# Designing a minibinder for UPF0102 protein ENL23_02985

The target is UPF0102 protein ENL23_02985, from unclassified Candidatus Bipolaricaulota.

Target sequence: MNRRERIGKEGERAACEYLHKEGYSLIERNWRCPFGEIDIIARDGDTLAFVEVKRRSRSGYGGAEGALTLHKQRRIVAAARMYLSQVESDLPVRFDLVAIEKGRLSLFKSAFELEDRCTPTL

Starting binder: MSKKSMLFALKQMKILVTGMEPEIKGAKKDKKFQKLKSEFEKKGKEFLENINAPYKITEKKFKELFKVYQKIEKYHDEKQAQ

A model of the two together, with the target as the first chain:
Amino acid sequence: MNRRERIGKEGERAACEYLHKEGYSLIERNWRCPFGEIDIIARDGDTLAFVEVKRRSRSGYGGAEGALTLHKQRRIVAAARMYLSQVESDLPVRFDLVAIEKGRLSLFKSAFELEDRCTPTL
Amino acid sequence: MSKKSMLFALKQMKILVTGMEPEIKGAKKDKKFQKLKSEFEKKGKEFLENINAPYKITEKKFKELFKVYQKIEKYHDEKQAQ
């Protein structure tokens, strides 16, 4: 069994339960598009939250926040935009992170922003 | 996947490729990156030229385009890993 596969499977389940207790309403899990997968899509009141689940390592000191590189953030945003194009939502959107460390879950709301990078030739 | 979704995905691929370029050290002088970027632009044009073709043809052109995008993404990942 691949360590990465085990961590992803266990962490996602725990994150869903944690978010439910925090008052989120789950909409989708493991939503896939060509750009990748969104772990959890949920509503936090009037906000549509795209949630990434990440296991933090103690040996990752100094690099823990860098675990979501700018490129990875762009991939998540692209996937979110694909989702939004299909469901026609007018809700404000937010990108959240659930970090897991030694079984402890931490929620970081607005962990990164929807970047407005100019690409006028699209 | 609808043709509308394919067009939106092309828009997203262009944004992502544009963002990857400054993250590749020496990208302007990197012959492999420049070749992949040129191929991506070519396949994007071919996909757009076939947007009104029968669905199977349009889908084939989209898949060819996306394969080139994936090569760029893989090359970018290799450069980040050193």
């Amino acid at each position: 069994m691949n360590r990465r596969e085990r961590i992803g499977k266990e962490g996602e389940r725990a994150a869903c339960e944690y978010l439910h207790k925090e008052g989120y309403s789950l909409i989708e899990r493991n939503w896939r598009c060509p750009f990748g997968e969104i772990d959890i899509i949920a509503r936090d009141g009037d906000t549509l939250a795209f949630v990434e689940v990440k296991r933090r390592s103690r040996s990752g000191y100094g690099g823990a926040e860098g675990a979501l590189t700018l490129h990875k953030q762009r991939r998540i945003v692209a996937a979110a935009r694909m989702y939004l194009s299909q469901v026609e939502s007018d809700l404000p959107v937010r990108f959240d992170l659930v970090a897991i460390e030694k079984g402890r879950l931490s929620l970081f709301k607005s962990a990164f922003e929807l970047e407005d990078r100019c690409t006028p030739t699209l | 996947m609808s043709k509308k979704s394919m067009l939106f995905a092309l828009k997203q691929m262009k944004i992502l490729v544009t963002g990857m370029e400054p993250e590749i050290k020496g990208a302007k002088k990197d012959k492999k990156f420049q070749k992949l970027k040129s191929e991506f632009e070519k396949k994007g044009k071919e996909f757009l030229e076939n947007i009104n073709a029968p669905y199977k043809i349009t889908e084939k052109k989209f898949k060819e385009l996306f394969k080139v995008y994936q090569k760029i993404e893989k090359y970018h990942d290799e450069k980040q890993a050193q």

The structures and binding effects here may be plausible, but all are computed and none is measured.

1. The first mutant is L16K. In the starting design, our initial incumbent, L16 sits on the binder's first helix and rests against the target's F35 and R74. With L16K in place, predicted binding is much weaker. The model finds no reliable placement for the binder. Lysine probably makes a poor substitute because it brings a positive charge to a spot beside an aromatic ring and an arginine.

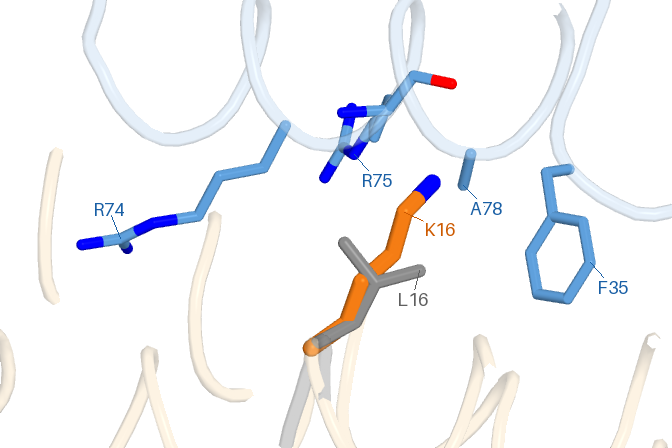
L16K laid onto the earlier design's pose near target F35, R74, R75 and A78, with the old side chain gray, the new one orange and target residues blue. Each close-up shows one of several predicted models, with close polar atoms joined by dashes; the text counts only contacts that most of the models share.

2. L16D puts a negative charge in place of the same leucine, next to the target's F35 and R74. This likely makes a far looser binder than the incumbent. No dependable bound structure emerges. Aspartate could in principle pair with arginine, but with both charges faring badly, the site appears to need leucine's nonpolar surface.

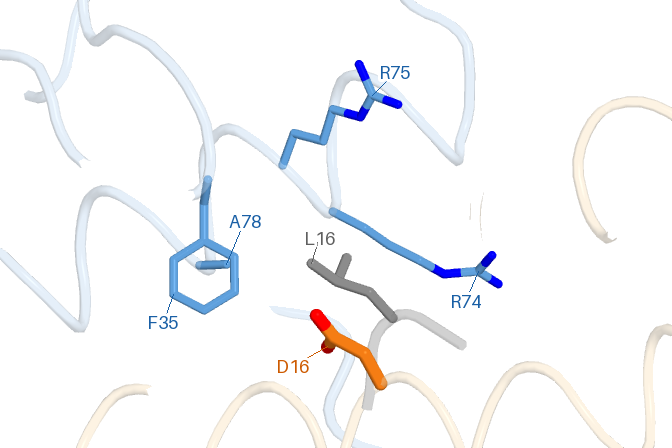
L16D, shown with target F35, R74, R75 and A78.

3. L10E+Y69H changes a first-helix leucine with no lasting target contact and a third-helix tyrosine that lies against the target's F35. The thing to know about this pair is that it weakens the predicted interaction. E10 stays out of the interface and H69 only grazes F35, although the binder's E73 gains a hydrogen bond to target H71. The smaller, more polar ring may cover F35 less well, but L10E could share the blame.

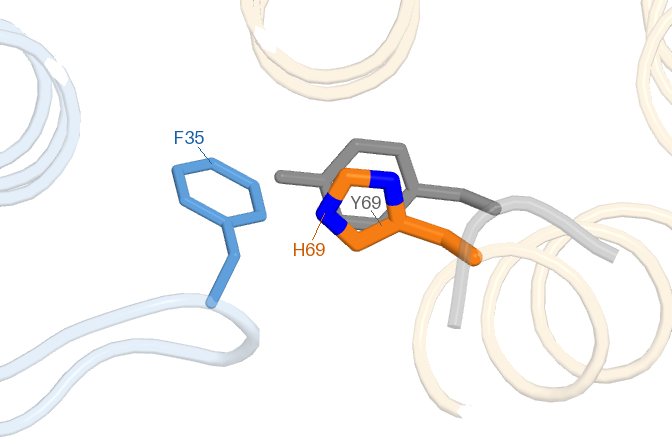
Y69H beside target F35.

4. E23D+K45A shortens a first-helix glutamate that forms a salt bridge with the target's R74, and trims a second-helix lysine that has no regular contact. With both in place, modelled binding is stronger, and this mutant becomes the incumbent. D23 keeps the bridge and A45 stays clear of the target. The binder's E73 now leans on target H71, while its D77 loses a bridge to target R75. A shorter acid might hold R74 with less flexibility, and alanine favors helices, but neither change is tested alone.

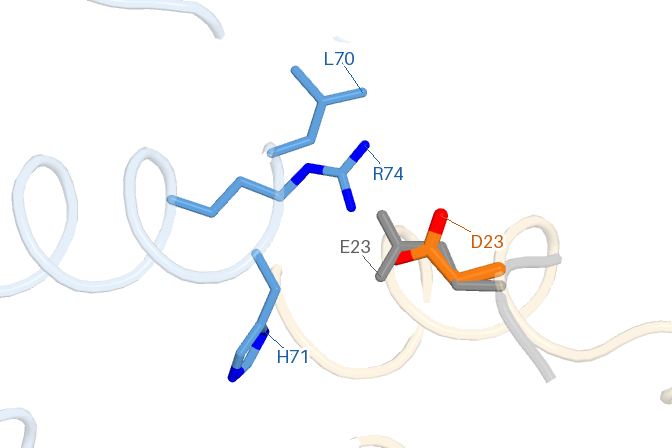
E23D with target L70, H71 and R74.

5. F8V shrinks a first-helix phenylalanine that meets R81, M82 and S85 on a target helix. It likely makes a tighter binder, and is carried forward. V8 reaches the same residues. Elsewhere, binder M1 meets target M82, binder S5 hydrogen-bonds to target S85, and binder L16 extends to target R75, while E73 gives up its packing against H71. The smaller side chain may let the helix settle more comfortably.

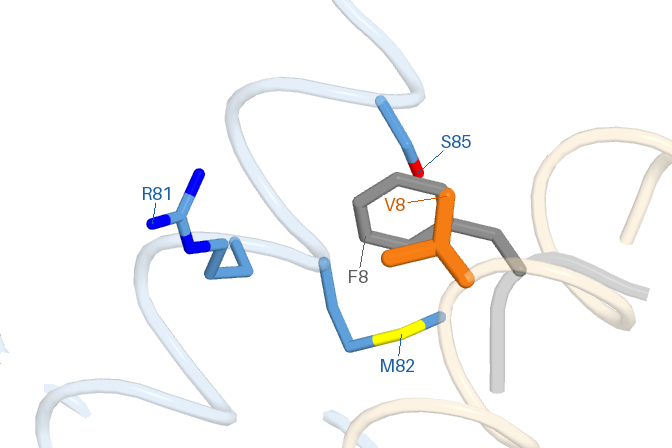
F8V against target R81, M82 and S85.

6. A9Q+Q12L alters neighboring turns of the first helix, where A9 touches the target's F35 and M82, and Q12 touches its F35, A78 and R81. The pair sharply weakens the predicted interaction. The binder can no longer be placed with any certainty. Glutamine may be too large for alanine's space, or branched leucine may fit poorly where glutamine lay; this mutant cannot separate the two.

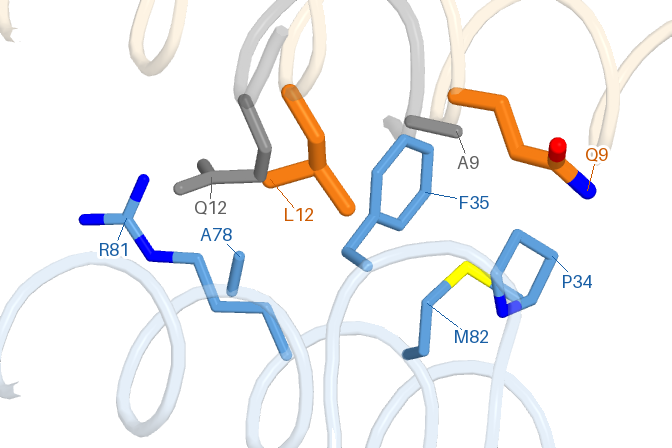
A9Q+Q12L with target P34, F35, A78, R81 and M82.

7. M13I replaces a first-helix methionine that sits against the target's F35. With this change, binding is expected to be weaker than for the incumbent. I13 still touches F35, but the binder's M1, S5 and V8 lose their contacts with target M82, S85 and R81, respectively. Isoleucine branches close to the backbone, so it may nudge the helix where flexible methionine can adapt.

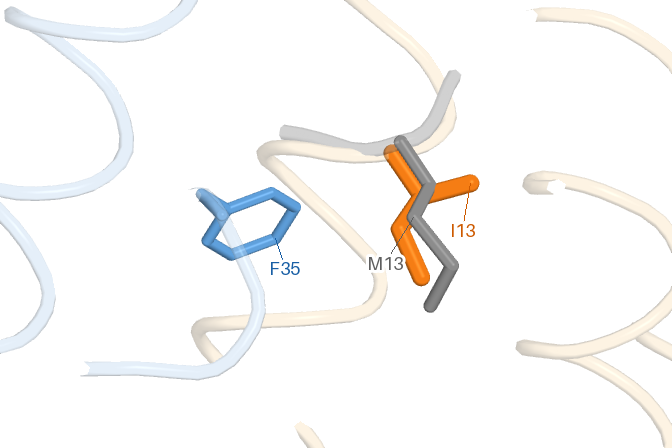
M13I beside target F35.

8. M20L swaps another first-helix methionine, this one in contact with the target's H71. It likely leaves the binder neither tighter nor looser, so the incumbent stays. L20 keeps the H71 contact, though the binder's E73 loses its salt bridge to target R75. Either of these similarly sized nonpolar side chains seems able to cover the histidine.

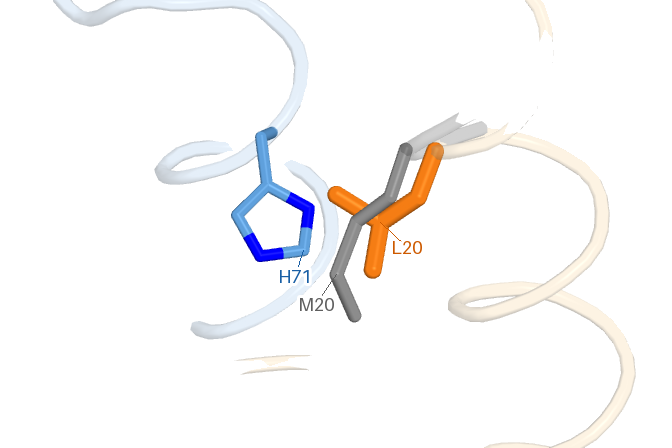
M20L beside target H71.

9. P22S+F66Y changes a first-helix proline with no persistent contact and a third-helix phenylalanine that rests on the target's P34 and F35. Together they strengthen the predicted interaction, and both join the incumbent. S22 brushes target R74, while Y66 lies against P34 and hydrogen-bonds to its backbone. Binder K4 and D23 form salt bridges with target E88 and R74, respectively, and binder L16 reaches target A78. The M1–M82, S5–S85 and V8–R81 contacts between binder and target drop away. The new hydroxyl may help, as may removing a proline from a helix.

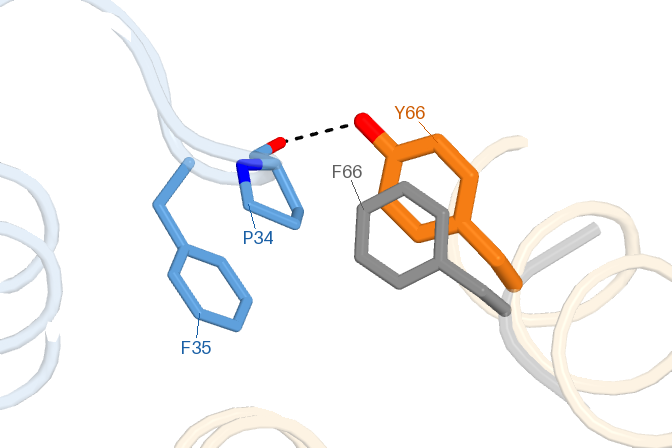
F66Y with target P34 and F35.

10. S22A+E73R removes the serine that skims the target's R74 and reverses the charge of a third-helix glutamate, which hydrogen-bonds to target H71 and forms a salt bridge with target R75. With these changes, computed binding is much weaker. A22 makes no lasting contact, and R73 presses against the similarly charged R75. Binder D77 recovers its bridge to R75, but binder L16 loses touch with R75 and M20 with H71. Charge repulsion is the likeliest cause, though S22A may contribute.

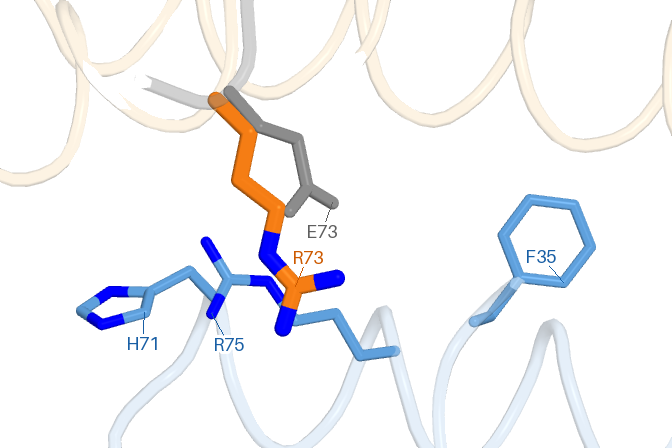
E73R with target F35, H71 and R75.

11. A9E+Q12K puts charges where the binder's alanine meets target F35 and M82 and its glutamine meets target F35, A78 and R81. The result is likely a far looser binder. The model settles on no trustworthy complex. Glutamate would add bulk and charge against a nonpolar patch, and lysine would sit near positive R81, so either could be responsible.

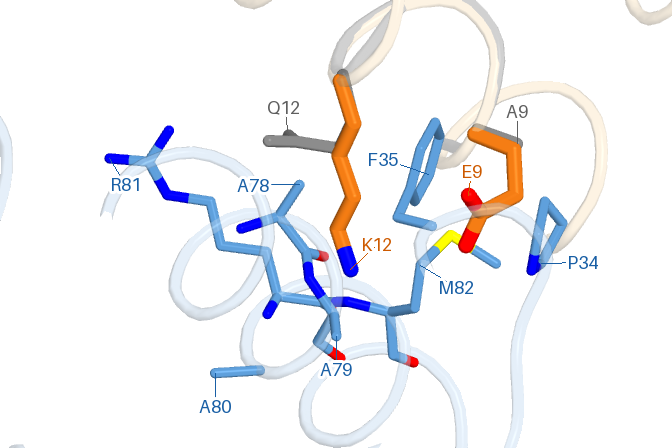
A9E+Q12K laid onto the earlier design's pose, with target P34, F35, A78, R81 and M82 among the residues drawn.

12. Q12A+Y69T shrinks two binder residues that touch the target's F35, with Q12 also reaching A78 and R81. This combination greatly weakens the predicted interaction. A12 retains F35 and A78 but falls short of R81, and T69 has no sustained contact. Stripping away surface on both helices probably leaves the interface underfilled, although each change's share is unknown.

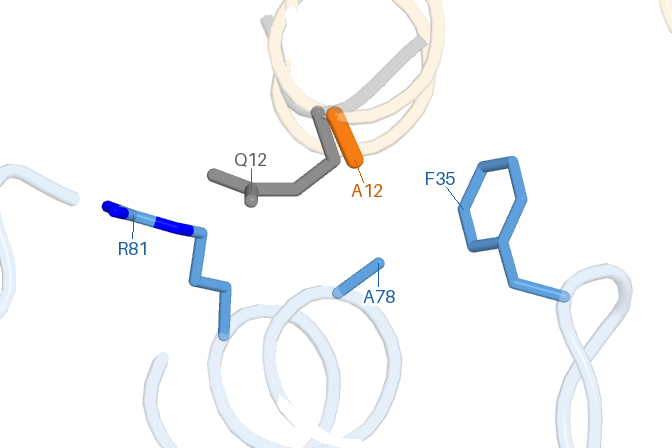
Q12A with target F35, A78 and R81.

13. Y66I replaces the third-helix tyrosine that lies against the target's P34 and hydrogen-bonds to its backbone. With isoleucine there, predicted binding is about the same, and the incumbent keeps Y66. I66 still touches P34, now joined by binder F62. Binder K4 loses its bridge to target E88, and binder A9 and L16 lose contact with target F35 and R75, respectively. The hydrogen bond thus looks dispensable when P34 stays covered, which cautions against crediting it for the gain in mutant 9.

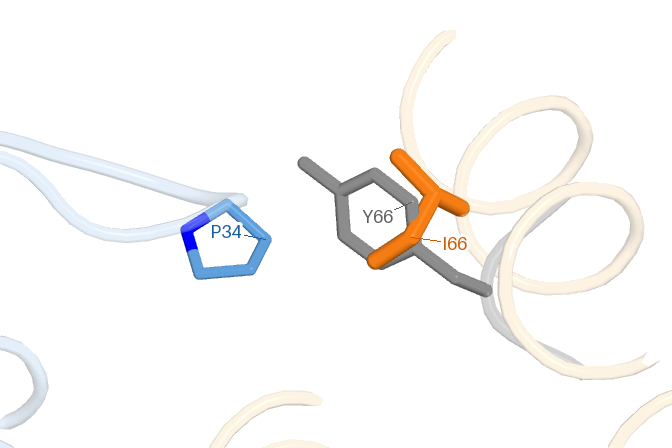
Y66I beside target P34.

14. M13R+D23Q changes the first-helix methionine on the target's F35 and the aspartate paired with its R74. This likely loosens the binder a great deal. No convincing bound arrangement is found. Arginine would bring charge to a nonpolar contact, while neutral glutamine cannot keep the salt bridge. Both are plausible costs, and they cannot be told apart here.

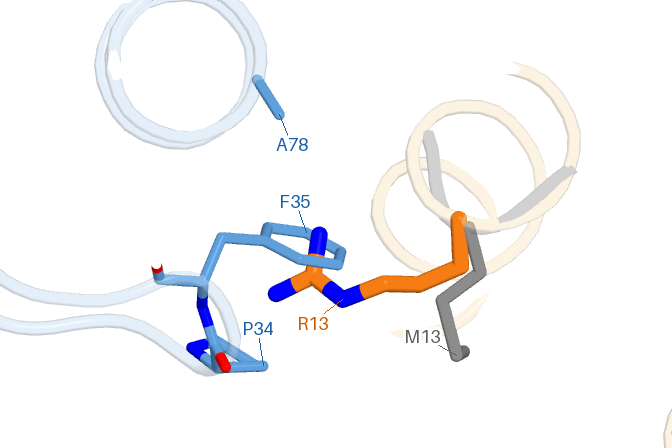
M13R laid onto the earlier design's pose near target P34, F35 and A78.

15. L16D is now made in the current incumbent, where the binder's leucine contacts target F35, R74, R75 and A78. It severely weakens the modelled interaction. As in mutant 2, the binder's position is left unresolved. Even the neighboring arginines apparently cannot repay the cost of burying a short, charged side chain in place of leucine.

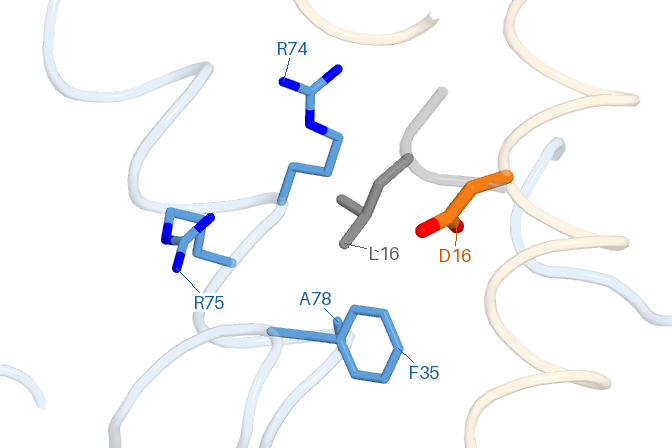
L16D in the later incumbent, with target F35, R74, R75 and A78.

16. I15T+L16F changes adjacent first-helix residues: I15 lightly touches the target's R81, and L16 sits among its F35, R74, R75 and A78. With this pair in place, binding is predicted to be far weaker. The model cannot dock the binder reliably. Phenylalanine is nonpolar, so position 16 may be selective about size and shape too. Threonine is also less favorable in helices, however, and could be part of the problem.

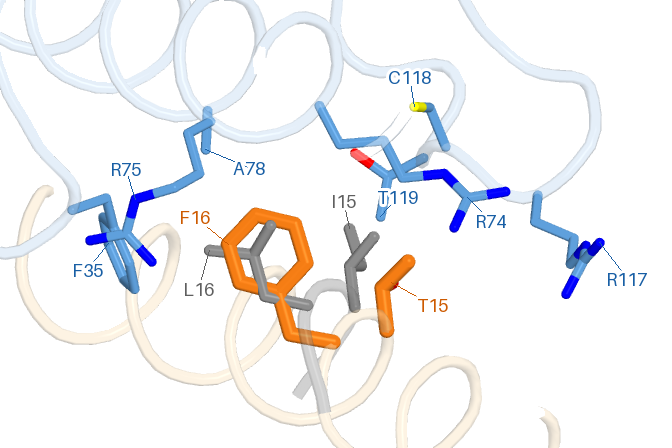
I15T+L16F with nearby target residues including F35, R74, R75 and A78.

17. L16Y+M20D replaces that same leucine between target F35 and R74, along with the binder methionine that covers target H71. The pair likely makes a much looser binder than the incumbent. Its bound position is too uncertain to read contacts from. Tyrosine may crowd leucine's space, and aspartate removes the nonpolar surface that both methionine and leucine offer H71, but neither effect is isolated.

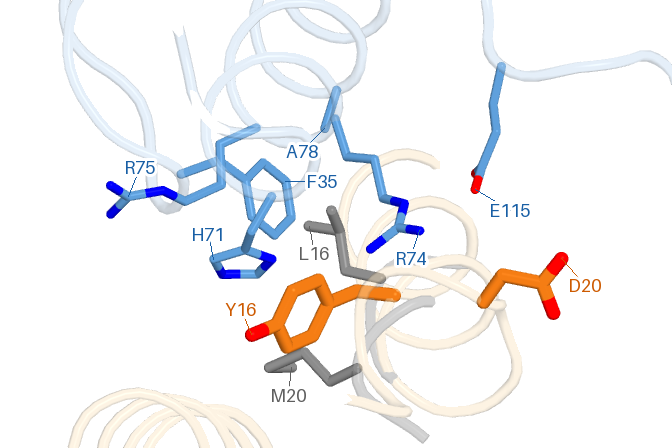
L16Y+M20D laid onto the earlier design's pose, with target residues including F35, H71, R74, R75 and A78.

The best design overall is mutant 9, which carries F8V+P22S+E23D+K45A+F66Y. It is predicted to bind far more strongly than the starting design, and its interface is modelled with confidence.

Final binder: MSKKSMLVALKQMKILVTGMESDIKGAKKDKKFQKLKSEFEKKGAEFLENINAPYKITEKKFKELYKVYQKIEKYHDEKQAQ

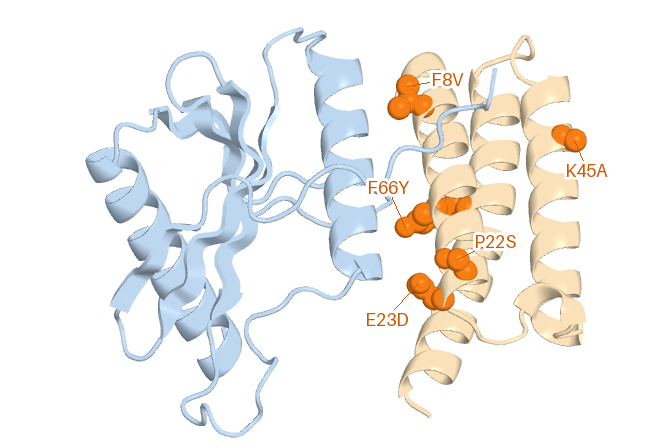
The final complex, with the target pale blue, the binder pale orange and the side chains that differ from the start as orange spheres.

So what does this target want? The predictions favor a close-fitting, uncharged surface around its loop residue F35 and the nearby A78 and M82, supplied by binder A9, Q12, M13, L16 and Y69. Leucine at 16 has the clearest support: either charge there is very costly, and both mutants with an aromatic ring at that position also fare badly. Methionine beats isoleucine at 13, and valine beats phenylalanine at 8. A9, Q12 and Y69 look worth keeping, though they are only ever changed in pairs of substitutions.

Around that core, the predictions allow more freedom. Binder position 20 accepts methionine or leucine against target H71, and position 66 accepts tyrosine or isoleucine against target P34. They also favor acids facing the target's arginines, with binder D23 opposite R74 and E73 opposite R75, though that evidence comes from paired changes too. The things to avoid are charge or extra bulk in the core, trimming the side chains that cover F35, and a positive residue facing R75.